# Substitutions in a minibinder against an IclR-ED domain-containing protein

The target is an IclR-ED domain-containing protein.

Target sequence: MTASLEHRRDAIGVPVYFGVYRGGEIHLVAVSDTPYAPAVGEWADFRATGHAHAVGQCLLGGLGAADLHDHLDRHPVRALTPYSVRNRRALLERLAARGRGEPVVERQEYALDTVCAAIAVPPPAGADAAAMAISLPLDQAERLLPAIGRLRSGRGGPFGSTTFADRLPGT

Starting binder sequence: SFRLPEPLPDEEQVLVFLAFFFTMFGPVNPGFGKDFEDFLEDSDLSEDIKEKVRKEFKKIMEEEFGDEAEKYLN

Structure prediction before any mutation:
């Protein structure tokens, strides 16, 4: 047995998500998890709860004002936990306060005992925006920023942040 | 396991898979090639897309490590 199998504990166990904004809606288009670190379940509410999860806040933060208000007219802001944003004004302030390129971090806003982080990524054809995200149990929250940092480095590391996008057809 | 609940263009599938792999498996190590192949085979990607992923993974590792890349591809 190789040492890498025993060390995979540090590399495995965070659920990863890829979401897009397409046709005025949030779509979860790729997920990876394990039995020991399952993705947050019940994706049926995913479209309606973008105000509460990291993927949604990241995607909604990239919309122009008119598109954002239209989205929120169709999907009202309602608190899911005591930590969720509670209304549209609070969400708008949250989105406006985040710096460009900063990860979105949400702590227990979608589900108790869960923390998530998301970053914007170049959208696929036909989508207006895209985000990649991770989730962790609350008791592992200290791993959140290092893990999202690895995802950002993956965009910029072996691929380079510009190189990953630049390798698409037409280049 | 890696899965695609909704359609993506082929090239985006390749890029998203590789982003997931490098995020989930962290720093490069001697077991990276086995981890990559296991993660890829456990995915719901078509065999055609899997082959595209393998080609791109090899290219990235050769660009990153040059002659040393073979350590991590096996």
């Amino acid at each position: 047995m190789t040492a890498s199998l025993e060390h995979r504990r540090d590399a495995i166990g965070v659920p990863v998500y890829f979401g897009v904004y397409r046709g005025g809606e949030i779509h979860l288009v790729a997920v990876s998890d394990t039995p020991y670190a399952p993705a947050v379940g019940e994706w049926a509410d995913f479209r309606a709860t973008g105000h509460a999860h990291a993927v949604g806040q990241c995607l909604l933060g990239g919309l122009g004002a008119a598109d954002l208000h239209d989205h929120l007219d169709r999907h009202p802001v309602r608190a899911l936990t005591p930590y969720s944003v509670r209304n549209r004004r609070a969400l708008l302030e949250r989105l406006a306060a985040r710096g460009r390129g900063e990860p979105v971090v949400e702590r227990q806003e979608y589900a108790l005992d869960t923390v998530c982080a998301a970053i914007a990524v170049p959208p696929p054809a036909g989508a207006d925006a895209a985000a990649m995200a991770i989730s962790l149990p609350l008791d592992q929250a200290e791993r959140l920023l290092p893990a999202i940092g690895r995802l950002r480095s993956g965009r910029g590391g072996p691929f380079g942040s510009t190189t990953f996008a630049d390798r698409l057809p037409g280049t | 396991s890696f899965r695609l609940p909704e359609p993506l263009p082929d090239e985006e599938q390749v890029l998203v898979f590789l982003a997931f792999f490098f995020t989930m498996f962290g720093p490069v190590n001697p077991g990276f090639g086995k981890d990559f192949e296991d993660f890829l085979e456990d995915s719901d990607l078509s065999e055609d897309i899997k082959e595209k992923v393998r080609k791109e993974f090899k290219k990235i590792m050769e660009e990153e490590f040059g002659d040393e890349a073979e350590k991590y591809l096996n």

All structures here are computed, and every effect is estimated from the modelled interface rather than measured.

## Design 1: L4W and F39Y

With L4W and F39Y together, predicted affinity is far lower than for the starting design, which remains the incumbent. Originally, L4 in the binder's strand rests against target A30, and F39 in its second helix lies against target S32. The variant cannot be placed reliably on the target. Either larger side chain might crowd its site, but their effects cannot be separated.

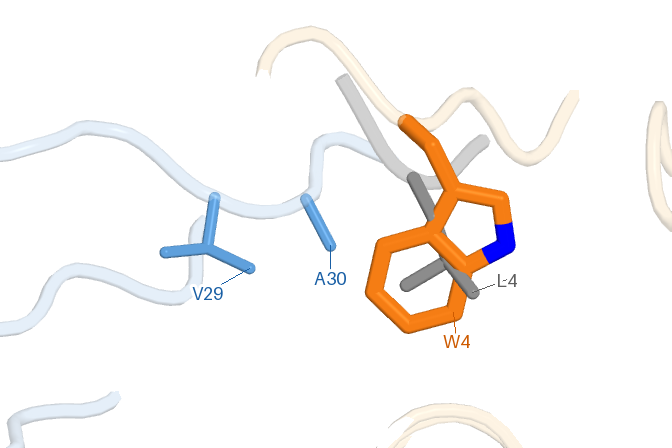
L4W beside target V29 and A30, with the old side chain in gray, the new one in orange and target residues in blue. These views use one predicted model apiece and draw its polar contacts as dashes; the text goes by what most predictions agree on, which may be fewer bonds.

## Design 2: P5T

P5T is predicted to be helpful and becomes part of the incumbent. In the loop after the binder's strand, proline lies against target A30 and V31. Threonine instead hydrogen-bonds to the backbone of target L28 and V29, and its own backbone pairs with V29. Proline has neither a hydroxyl nor a backbone NH, so supplying these groups plausibly explains the gain.

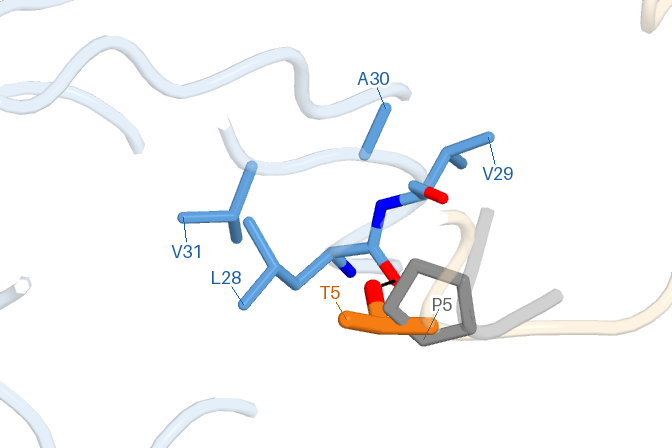
P5T alongside target L28, V29, A30 and V31.

## Design 3: E6A

Predicted affinity is essentially unchanged by E6A, which is not kept. The binder's loop glutamate forms a salt bridge with target R22 and both touches and hydrogen-bonds to target H27. Alanine gives these up but settles against target V29 and makes a backbone hydrogen bond with it. The new contacts may offset the lost ones.

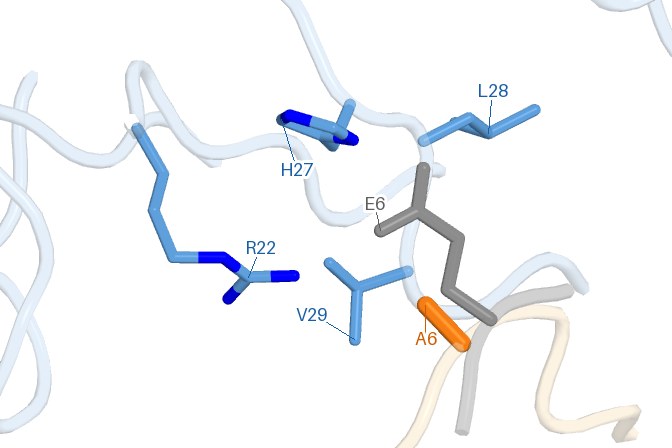
E6A near target R22, H27, L28 and V29.

## Design 4: E11F and F22L

Combining E11F with F22L brings a large predicted loss, so the incumbent stands. Both positions belong to the binder's first helix, where E11 contacts target P169 and F22 contacts target P158. The variant yields no dependable model of the complex, leaving both the cause and the responsible substitution unclear.

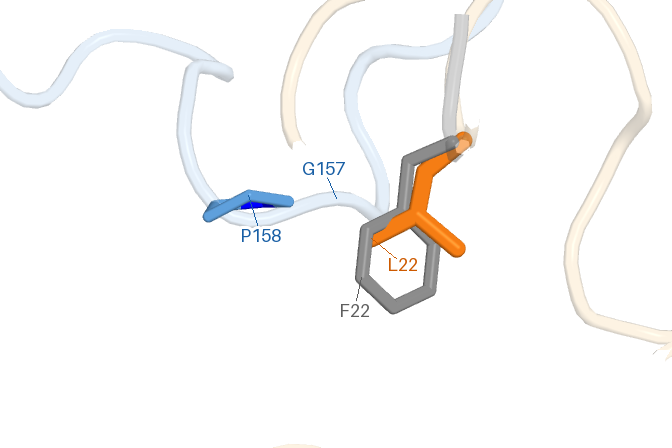
F22L near target G157 and P158, with the variant superimposed on the incumbent's pose.

## Design 5: F2Q and L4Y

F2Q and L4Y are predicted to be very harmful as a pair, and neither is carried forward. In the incumbent's strand, F2 sits against target A30, while L4 only grazes target V29 and A30. With both replaced, the binder's position becomes uncertain. Losing a hydrophobic contact or adding a bulky ring could each be responsible.

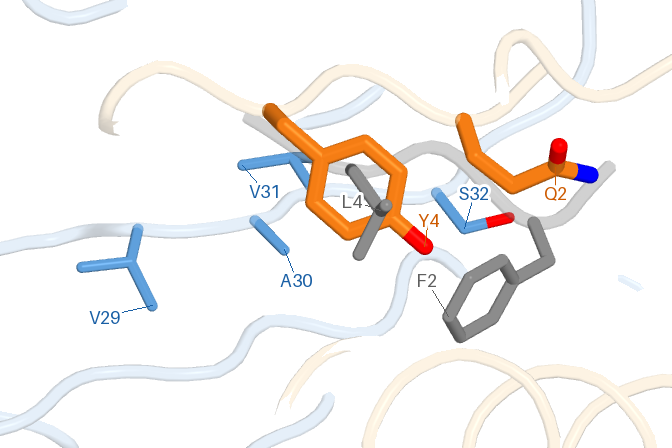
F2Q and L4Y beside target V29, A30, V31 and S32.

## Design 6: F2Q

On its own, F2Q also makes predicted affinity far lower, and it is discarded. Again no reliable placement emerges, so this substitution suffices for a loss like that in design 5, though L4Y is not thereby shown to be harmless. The phenylalanine ring against target A30 probably anchors the binder's strand in a way that polar, flexible glutamine cannot.

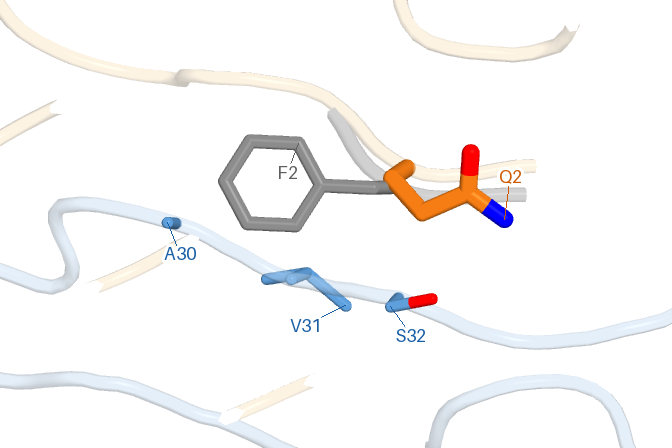
F2Q next to target A30, V31 and S32.

## Design 7: E12L

E12L is predicted to be harmless but no improvement, and the incumbent stays. E12, in the binder's first helix, only brushes target R22, P124 and A125. Leucine makes firmer contact with P124, but the binder shifts, and its R3 and T23 lose their packing against target V31 and M132, respectively. A local gain appears to be cancelled elsewhere.

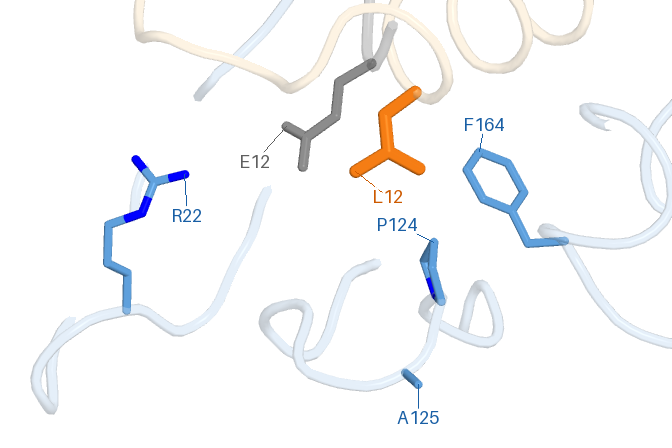
E12L among target R22, P124, A125 and F164.

## Design 8: F20M and N29H

Predicted affinity is higher with F20M and N29H, and both join P5T in the incumbent. F20, in the binder's first helix, covers a largely hydrophobic target patch comprising V16, Y17, F18, A30, V31, S32 and M132. Methionine retains target V16, F18 and M132 as the binder repositions. In a binder loop, N29 has no consistent partner, whereas histidine hydrogen-bonds to target R9. Methionine's flexibility, the new bond or both could account for the gain.

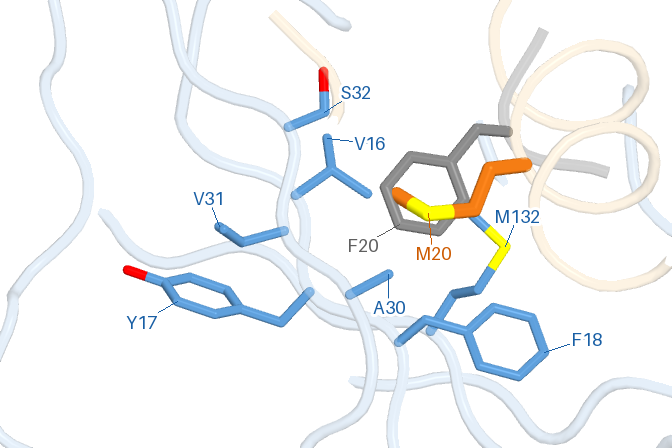
F20M against the target patch that includes V16, F18, A30 and M132.

## Design 9: F25L and F65Q

Together, F25L and F65Q are predicted to be neutral, and they are not adopted. Binder loop residue F25 lightly touches target R9, while leucine leans on target R8. Position 65, in the binder's third helix, has no persistent target contact with either side chain. The bond from binder H29 to target R9 disappears, suggesting that it is dispensable or compensated for.

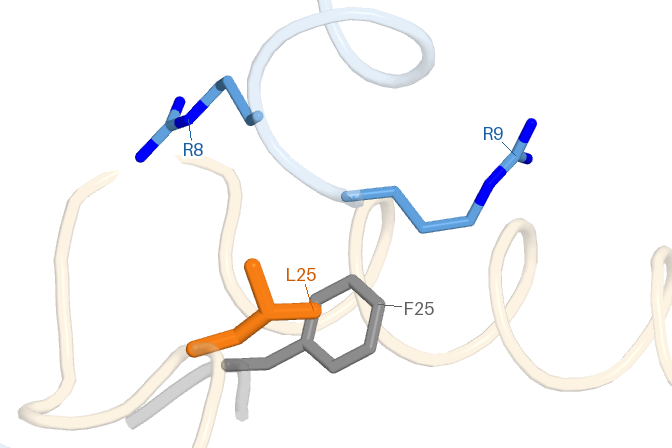
F25L near target R8 and R9.

## Design 10: T5V

T5V gives a predicted loss, so threonine stays. Valine has nearly the same shape, with a methyl in place of the hydroxyl. It preserves the backbone pairing with target V29 and touches target L28 and V29, but cannot make threonine's side-chain hydrogen bonds to the target backbone at L28, V29 and A30. This points to the hydroxyl's value, although the binder also moves and loses salt bridges to target R22 and R47.

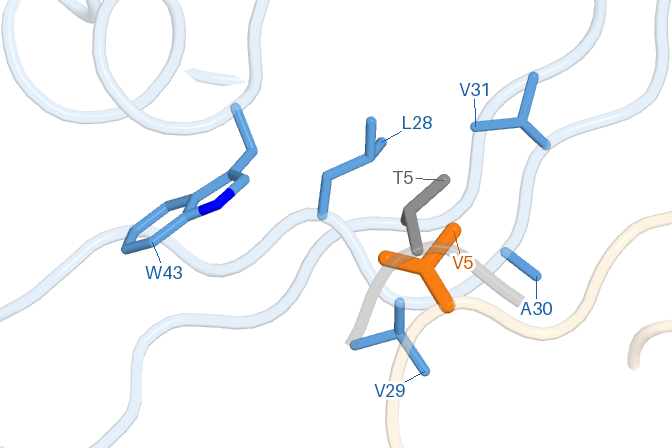
T5V beside target L28, V29, A30, V31 and W43.

## Design 11: F39Q

F39Q produces a large predicted gain and enters the incumbent. From the binder's second helix, phenylalanine simply rests on target S32. Glutamine hydrogen-bonds to that serine and to the backbone of target D33, so its amide seems better matched to this polar spot. The binder also shifts, bringing its M20 against target Y17 and A30 while giving up the salt bridges from its E6 and E12 to target R47 and R22.

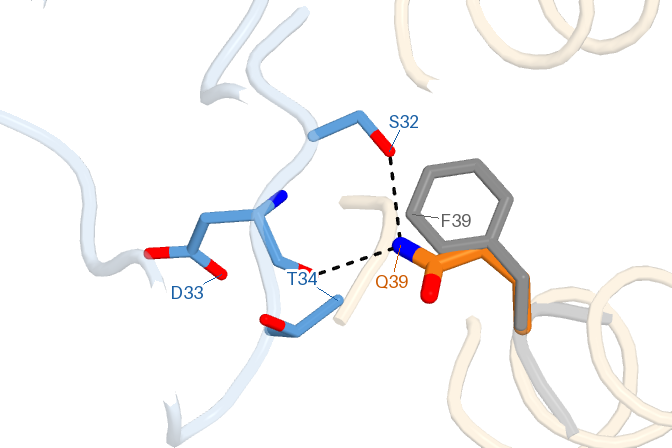
F39Q near target S32, D33 and T34, with the previous binder superimposed on the new pose.

## Design 12: Q39N

With Q39N, predicted affinity is far lower, and glutamine is retained. Asparagine carries the same amide on a chain one methylene shorter. It scarcely reaches target S32, and the hydrogen bonds to target S32 and D33 vanish. Polarity alone is apparently insufficient without the length to deliver it.

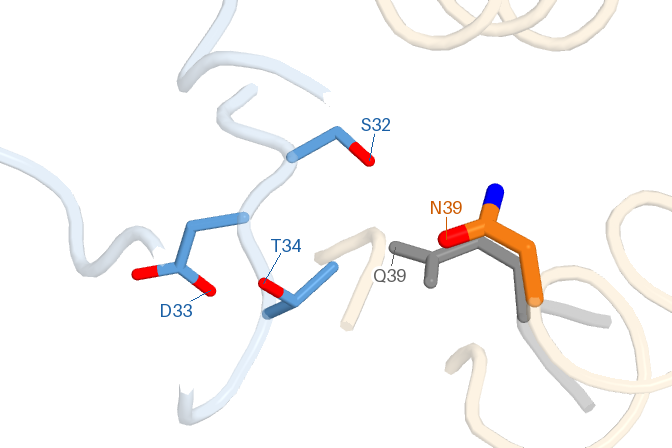
Q39N beside target S32, D33 and T34.

## Design 13: R3E

The charge reversal R3E is predicted to be harmful and is dropped. Arginine in the binder's strand lies against target V31 and forms a salt bridge with target D33. Glutamate keeps only the backbone hydrogen bond to V31. The loss likely reflects those missing side-chain contacts, perhaps compounded by placing a negative charge near the aspartate.

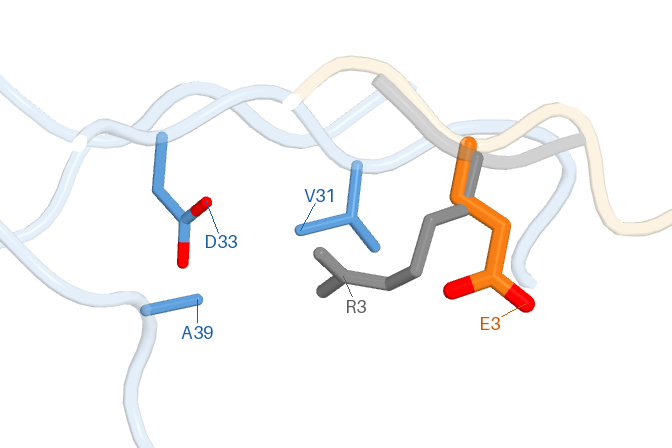
R3E near target V31, D33 and A39.

## Design 14: A19Q

A19Q lowers predicted affinity, leaving the incumbent in place. Alanine in the binder's first helix sits against target P158, whereas glutamine contacts target F18. The binder moves, losing the backbone hydrogen bond from its T23 to target R150 and the packing of its M24 against target V14. The longer side chain may not fit without displacing its neighbours.

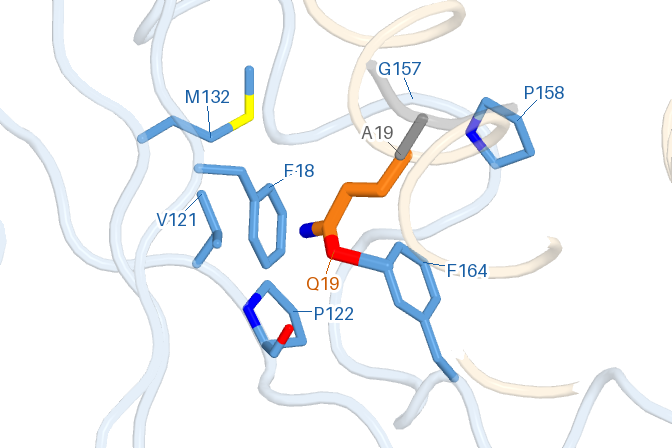
A19Q among target residues including F18, M132, P158 and F164.

## Design 15: T23I

A predicted loss follows T23I, which is not kept. Threonine in the binder's first helix touches target V16, and its backbone hydrogen-bonds to target R150. Isoleucine retains target V16 and adds target M132 and L151, but that bond is absent. Its extra bulk may nudge the backbone out of position, at a cost the added packing does not repay.

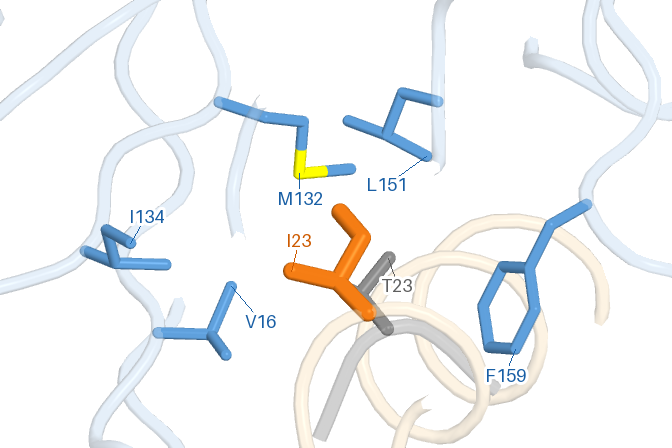
T23I near target V16, M132, I134, L151 and F159.

## The final design and what the target wants

The best design overall is design 11, carrying P5T, F20M, N29H and F39Q. Its predicted affinity is far higher than the starting design's, and its interface is modelled with confidence.

Final binder sequence: SFRLTEPLPDEEQVLVFLAMFFTMFGPVHPGFGKDFEDQLEDSDLSEDIKEKVRKEFKKIMEEEFGDEAEKYLN

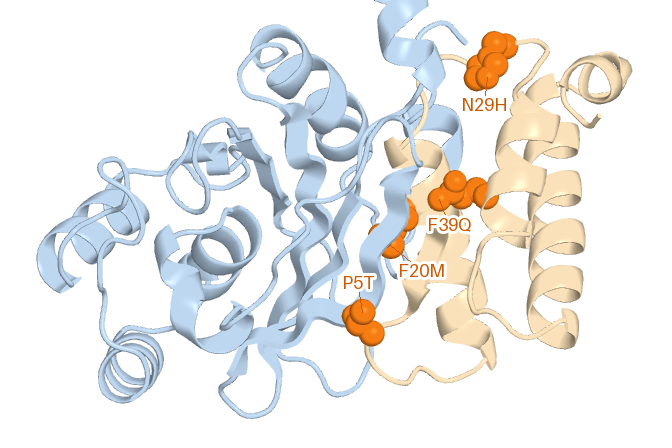
The final complex, with the target in pale blue, the binder in pale orange and the side chains from P5T, F20M, N29H and F39Q as orange spheres.

The predictions favor a binder that follows the target strand from L28 to D33, pairing with its backbone and reinforcing that pairing with side chains. On the binder, this means a hydrophobic ring at position 2, arginine at 3 opposite target D33, threonine's hydroxyl at 5, and an amide with glutamine's reach at 39.

The binder's first helix supplies much of the hydrophobic contact. Its M20 covers the target patch around V16, F18 and M132, its M24 lies alongside, and its L15 and V16 meet target P158 and F159. Methionine at 20 is favored together with H29, which has no steady contact in the final model, but neither is tested alone. The smaller residues tried, alanine and threonine, are preferred at 19 and 23.

Binder positions 6, 12, 25 and 65 tolerate the substitutions tried. The predictions argue against glutamine at 2, a negative charge at 3, removing the hydroxyl at 5, added bulk at 19 or 23, and shortening glutamine 39. They also disfavor L4W with F39Y and E11F with F22L, though only as pairs.